Target, a DUF4198 domain-containing protein from Acidobacteriota: MIKRCLLLLSFVTLAAASNFHIDLYQPTIVNGTTLKPGEARLELKENKAVLKQGKTTVEALVKVENAREKFPYTTVGYKEANHQIKDICLAGTTTRLVFE

Starting minibinder: SKEEKRNRVLSLVYNILKNHGENAGEPDVKLSEEEIDVLVKNLKKLFPDAVVKELREALKKEGFKGLFKVIEKYEPDEEFIKKLKKIADKFKQ

Every structure and outcome here is a computed prediction, not an experimental measurement.

## R6K, N7E, K83E

Problem: Would the binder edits R6K, N7E and K83E be predicted to mature affinity?

Solution: No, predicted affinity stays flat, and the starting design remains the current lead. On helix 1, E7 still rests against target Y78 but loses N7's hydrogen bonds to target Y25. Position 6 has no lasting contact either way, and E83 on helix 5 gives up a faint touch of target Q26. Binder N19 gains contact with target Y73, perhaps offsetting the losses.

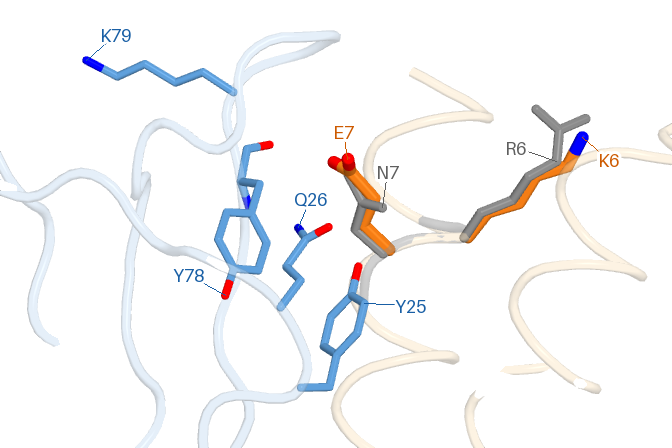
N7E and R6K with target Y25, Q26 and Y78, showing old side chains in gray, new ones in orange and target residues in blue. Here and below, any dashes link polar atoms that lie close in one sampled model; the discussion ignores those that don't recur across predictions.

## N7L, R8I, L10T

Problem: What is the predicted binding consequence of N7L, R8I and L10T?

Solution: Greatly reduced binding is predicted, and the variant cannot be placed reliably. In the current lead, binder N7 and L10 engage target Y25, while R8 hydrogen-bonds to target T75 and forms a salt bridge with D87. Leucine and isoleucine side chains cannot make such polar bonds, and threonine offers less greasy surface than leucine, so all three edits may contribute.

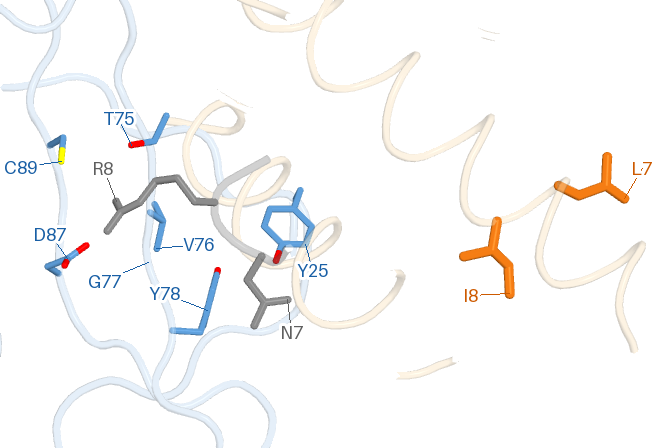
R8I and N7L, laid onto the earlier pose, with target Y25, T75 and D87.

## E4R, E35Q, I87K

Problem: Imagine the current lead with E4R, E35Q and I87K. How would its affinity compare?

Solution: Predicted affinity is far lower, and the binder docks differently. Binder E4, on helix 1, pairs with target K86, whereas R4 finds no stable partner. Binder K87, on helix 5, leaves target Y25 for Y73, and Q35, on helix 2, moves the opposite way. Reversing one charge and putting another in a hydrophobic contact plausibly undermines the original pose.

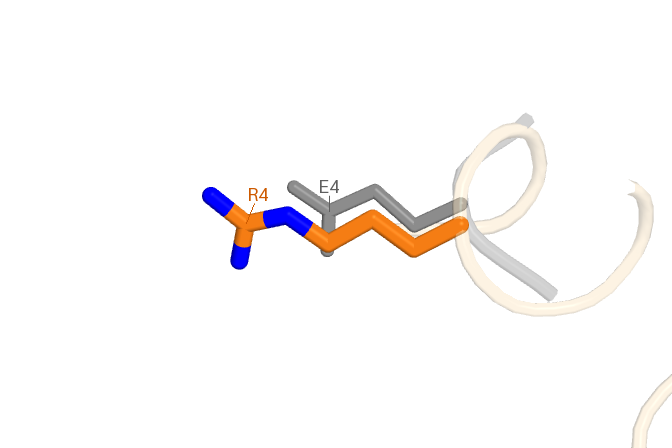
E4R, with the old binder laid onto the new pose and no target residue close enough to draw.

## Y14Q, E34D, I87F

Problem: How does the Y14Q, E34D, I87F variant bind compared with the current lead?

Solution: It is predicted to bind much more weakly, in a shifted pose. Binder Y14, on helix 1, lies against target D23, L24 and Y25, a surface that glutamine probably cannot cover. None of the new side chains holds a contact, so I87's grip on target Y25 and E34's light touch of target P72 also disappear.

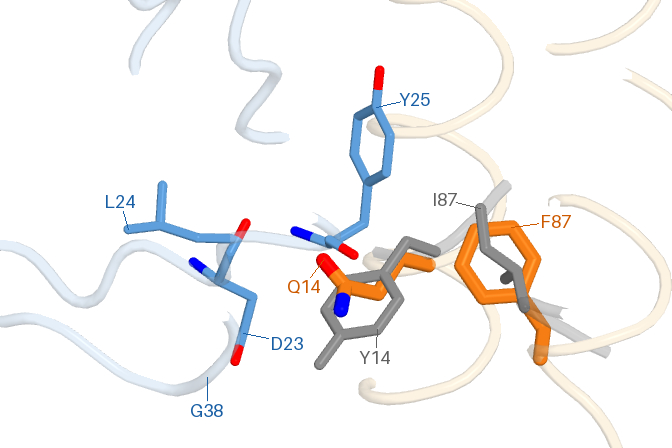
Y14Q and I87F with target D23, L24 and Y25.

## E3K, N7E, E34K

Problem: Does binding get worse or better with E3K, N7E and E34K?

Solution: Better, the prediction says, and this variant becomes the current lead. Binder E3, on helix 1, only grazes target E80, but K3 hydrogen-bonds to that residue's backbone and to target N82. Lysine plausibly suits this acidic neighbourhood. Binder E7 bonds to target Y25 and Q26, and K34 settles against target P72. N7E also appears in the earlier neutral variant, so the lysines may matter, though no edit is isolated.

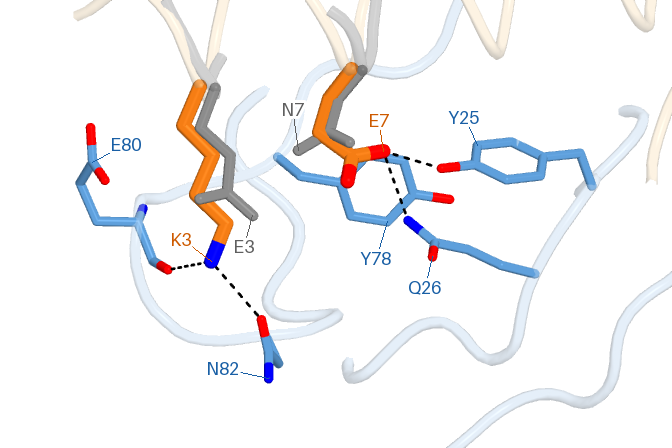
N7E and E3K with target Y25, Q26, E80 and N82.

## K5D, V9A, S32K

Problem: Would K5D, V9A and S32K count as affinity-maturing edits?

Solution: Yes, together they mature predicted affinity and join the current lead. Positions 5 and 9 on helix 1 and loop position 32 make no lasting target contact, before or after. Binder S11 regains a contact with target Y25 that the previous variant loses, but the contacts do not otherwise explain the gain.

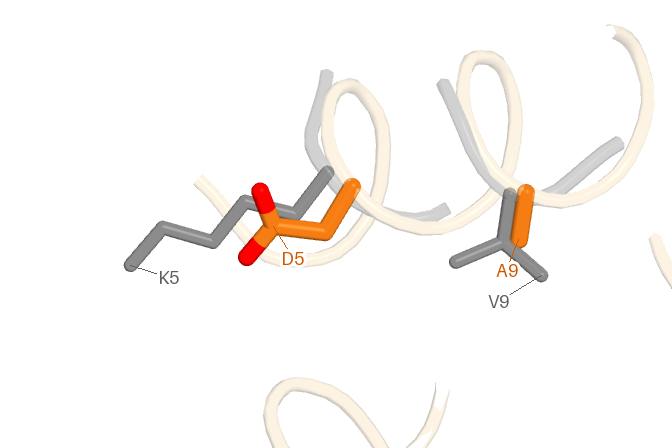
K5D and V9A, with no target residue close enough to draw.

## R8W, I16D, E35F

Problem: What do R8W, I16D and E35F mean for binding?

Solution: Predicted binding is sharply reduced, with no trustworthy docked structure. Tryptophan cannot reproduce binder R8's salt bridge to target D87, and D16 puts a charge where helix 1 leans on target Y73. Either could be costly, while binder E35 has only a marginal contact with that tyrosine to lose.

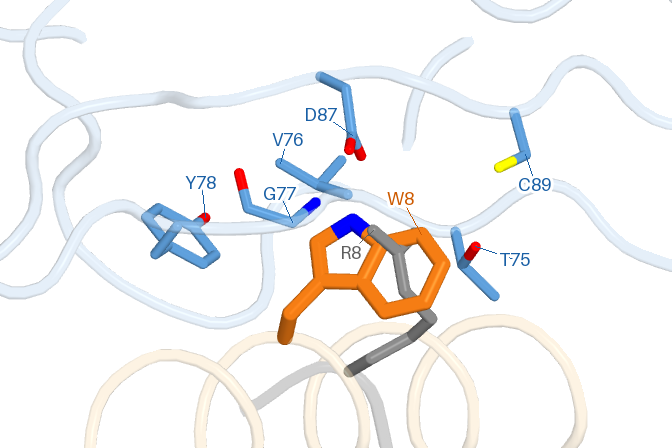
R8W, laid onto the earlier pose, with target T75 and D87.

## E4L, Y14M, K83N

Problem: Suppose the current lead carries E4L, Y14M and K83N. How would affinity compare?

Solution: Much lower affinity is expected. Binder L4 forfeits the salt bridge to target K86 and merely brushes Y78. Binder M14 keeps target Y25 but loses D23, and N83 drops the hydrogen bond that K83 now makes to target Q26. The loss may be shared among all three.

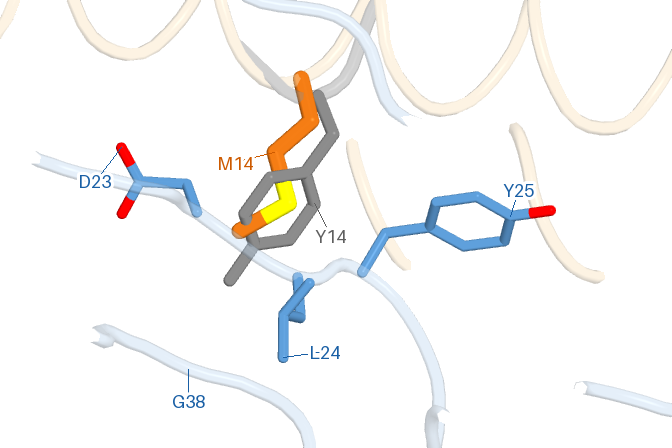
Y14M with target D23 and Y25.

## E4R, E7D, N15Y

Problem: How does the E4R, E7D, N15Y variant bind relative to the current lead?

Solution: It binds more weakly in the prediction. Binder R4 gains a salt bridge to target E80 but sits near the like charge of K86. The shorter D7 bonds to target Y25 instead of Q26. Binder Y15, on helix 1, lies against target Y73 and T74 without N15's hydrogen bond to the T74 backbone. The new contacts apparently do not repay the old.

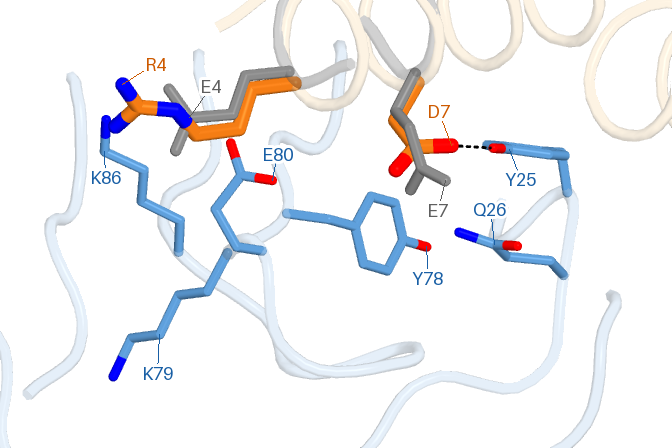
E4R and E7D with target Y25, Q26, E80 and K86.

## E4D, L12Y, I16V

Problem: Is binding worse or better after E4D, L12Y and I16V?

Solution: Much worse, by prediction, although each edited position keeps its partners. Binder D4 pairs with target K86, Y12 meets target Y73 and T75, and V16 meets target Y73. Binder S11 no longer nestles against target V76, hinting that the changed side-chain sizes disturb how helix 1 sits.

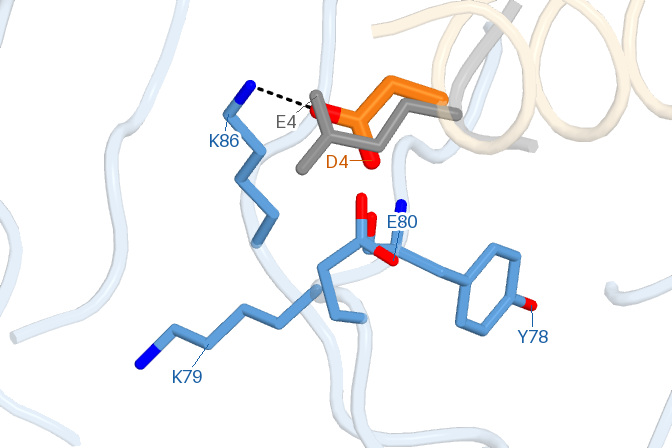
E4D with target E80 and K86.

## R8N, K18H, I87L

Problem: Would R8N, K18H and I87L be considered affinity-maturing?

Solution: No, they severely erode predicted affinity, and the pose shifts. Binder N8 loses target T75 and D87. H18, on helix 1, gives up K18's salt bridges to target D23 and E39 and meets T75 instead, while L87 leaves target Y25. Shorter, largely neutral side chains probably cannot anchor the helix to these acidic residues.

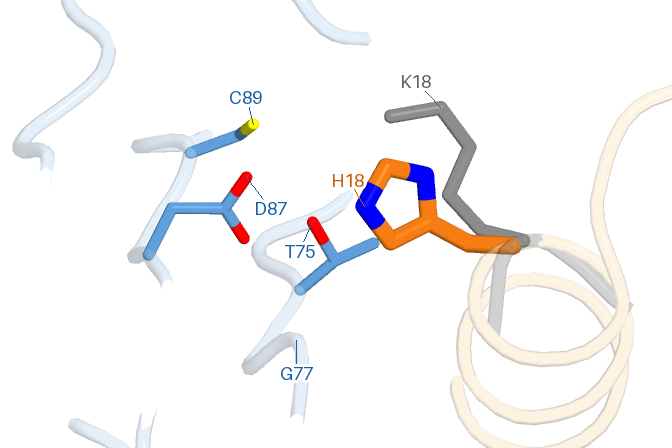
K18H, with the old binder laid onto the new pose, beside target T75 and D87.

## E4Q, E7R, Y14E

Problem: What is the binding consequence of E4Q, E7R and Y14E?

Solution: Strongly reduced binding is predicted, despite new hydrogen bonds. Binder Q4 bonds to the backbone of target Y78, and R7 to target N82 and the K79 and E80 backbones. However, the salt bridge to target K86 is gone, and binder E14 puts a negative charge beside target D23. Those costs seem to outweigh the gains.

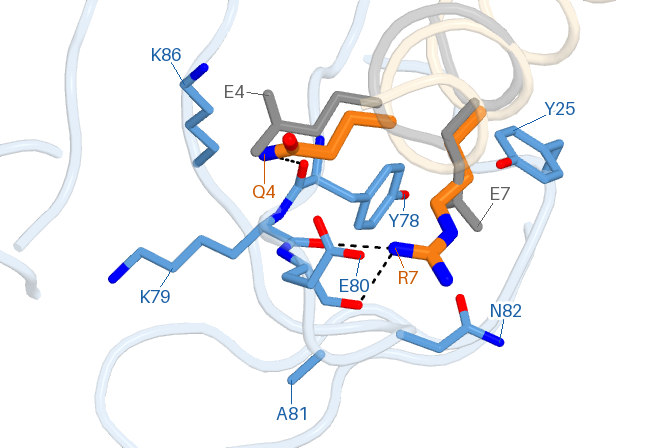
E7R and E4Q with target Y78, K79, E80, N82 and K86.

## K3I, L12A, E35D

Problem: Imagine adding K3I, L12A and E35D to the current lead. How would affinity compare?

Solution: Computed affinity is far lower. Binder I3 touches target E80 and A81, but loses K3's hydrogen bond to the E80 backbone. Binder A12 hardly reaches target T75 and loses Y73, probably leaving a gap. A new hydrogen bond from binder D35 to target Y73 does not rescue the variant.

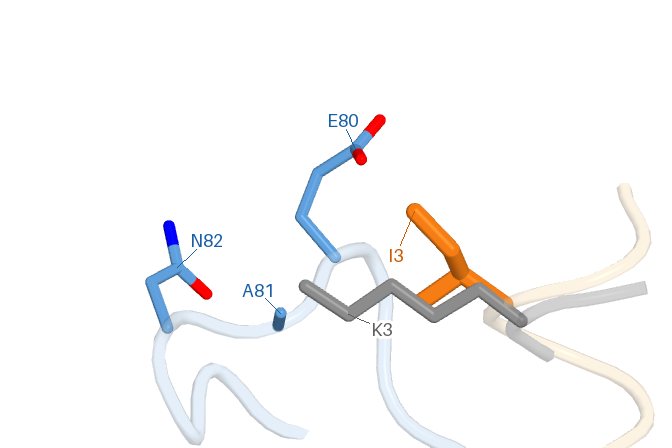
K3I with target E80, A81 and N82.

## E4R, N15V, E35L

Problem: How does the E4R, N15V, E35L variant bind compared with the current lead?

Solution: It is predicted to bind far more weakly, and its placement is uncertain. Binder R4 reverses the charge that pairs with target K86, and valine's side chain cannot hydrogen-bond to the target T74 backbone as N15 does. Both seem likelier causes than replacing E35, which only skims target Y73.

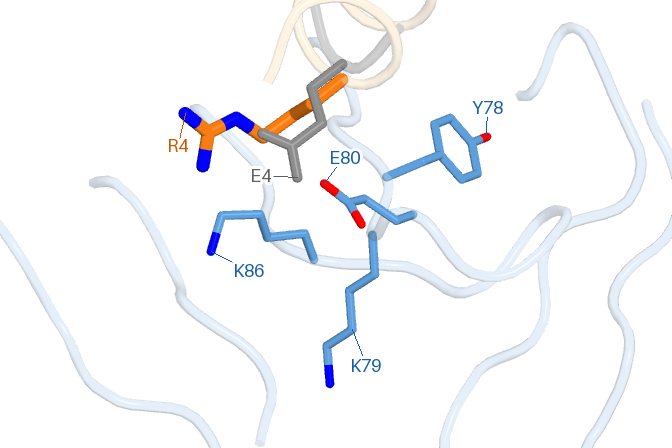
E4R with target E80 and K86.

## E7M, Y14P, K18N

Problem: Do E7M, Y14P and K18N make binding worse or better?

Solution: Far worse, most likely, according to the model. Binder M7 keeps target Y78 and bonds to Y25 through its backbone, but loses Q26. Binder P14 loses target Y25 and may distort helix 1. Binder N18 trades salt bridges with target D23 and E39 for a hydrogen bond to D23.

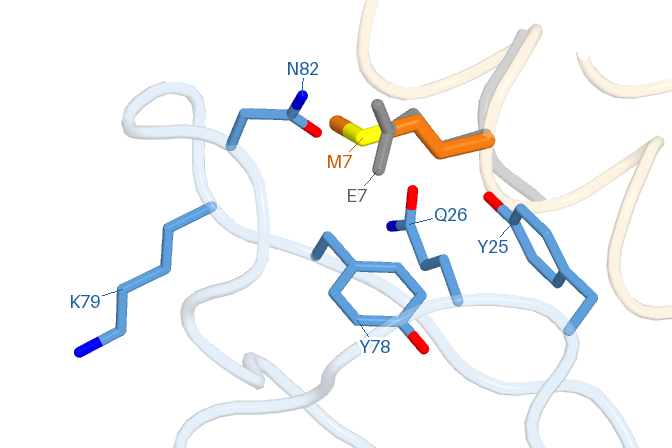
E7M with target Y25, Q26 and Y78.

## E4D, N19S, I87V

Problem: Would E4D, N19S and I87V mature affinity?

Solution: No, predicted affinity erodes heavily. Binder D4 still pairs with target K86, S19 on helix 1 still grazes target Y73, and V87 still meets target Y25. Hydrogen bonds from binder S1 to target E80 and binder K83 to target Q26 vanish. Shorter side chains may loosen the fit, but the contacts hardly explain so large a drop.

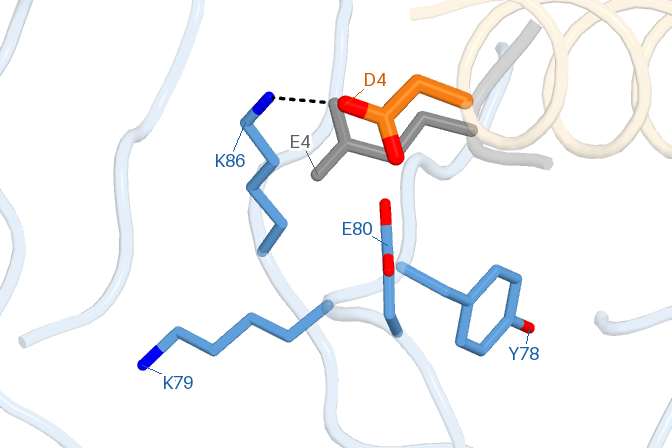
E4D with target E80 and K86.

## What this target wants

The best design carries E3K, K5D, N7E, V9A, S32K and E34K, and is predicted to bind better than the start through a confidently modelled interface.

Final sequence: SKKEDRERALSLVYNILKNHGENAGEPDVKLKEKEIDVLVKNLKKLFPDAVVKELREALKKEGFKGLFKVIEKYEPDEEFIKKLKKIADKFKQ

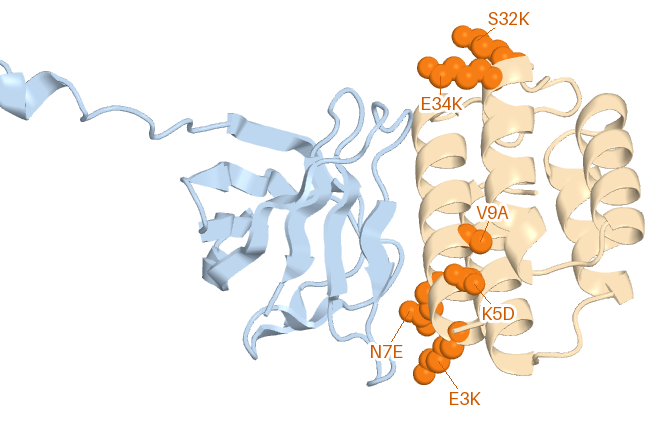
The final complex, with the target in pale blue, the binder in pale orange and side chains that differ from the start as orange spheres.

The predictions favor an interface carried by binder helix 1, although grouped edits leave each position's role an inference. Its charges complement the target: binder E4 with target K86, R8 with D87, and K18 with D23 and E39. Polar side chains supply hydrogen bonds: binder K3 to the target E80 backbone, E7 to Q26, S11 and N15 to the V76 and T74 backbones, and, from helix 5, K83 to Q26.

Two target tyrosines call for hydrophobic or aromatic partners. Target Y25 takes binder L10, Y14 and I87, while target Y73 takes binder L12, I16 and V38.

The predictions argue against removing the salt bridges, putting charges into the tyrosine contacts, or resizing closely fitted side chains. Every variant that alters binder position 4, 8, 12, 14, 15, 16, 18 or 87 fares worse, even with conservative edits, while the predicted gains come from edits at the rim of the interface or outside it.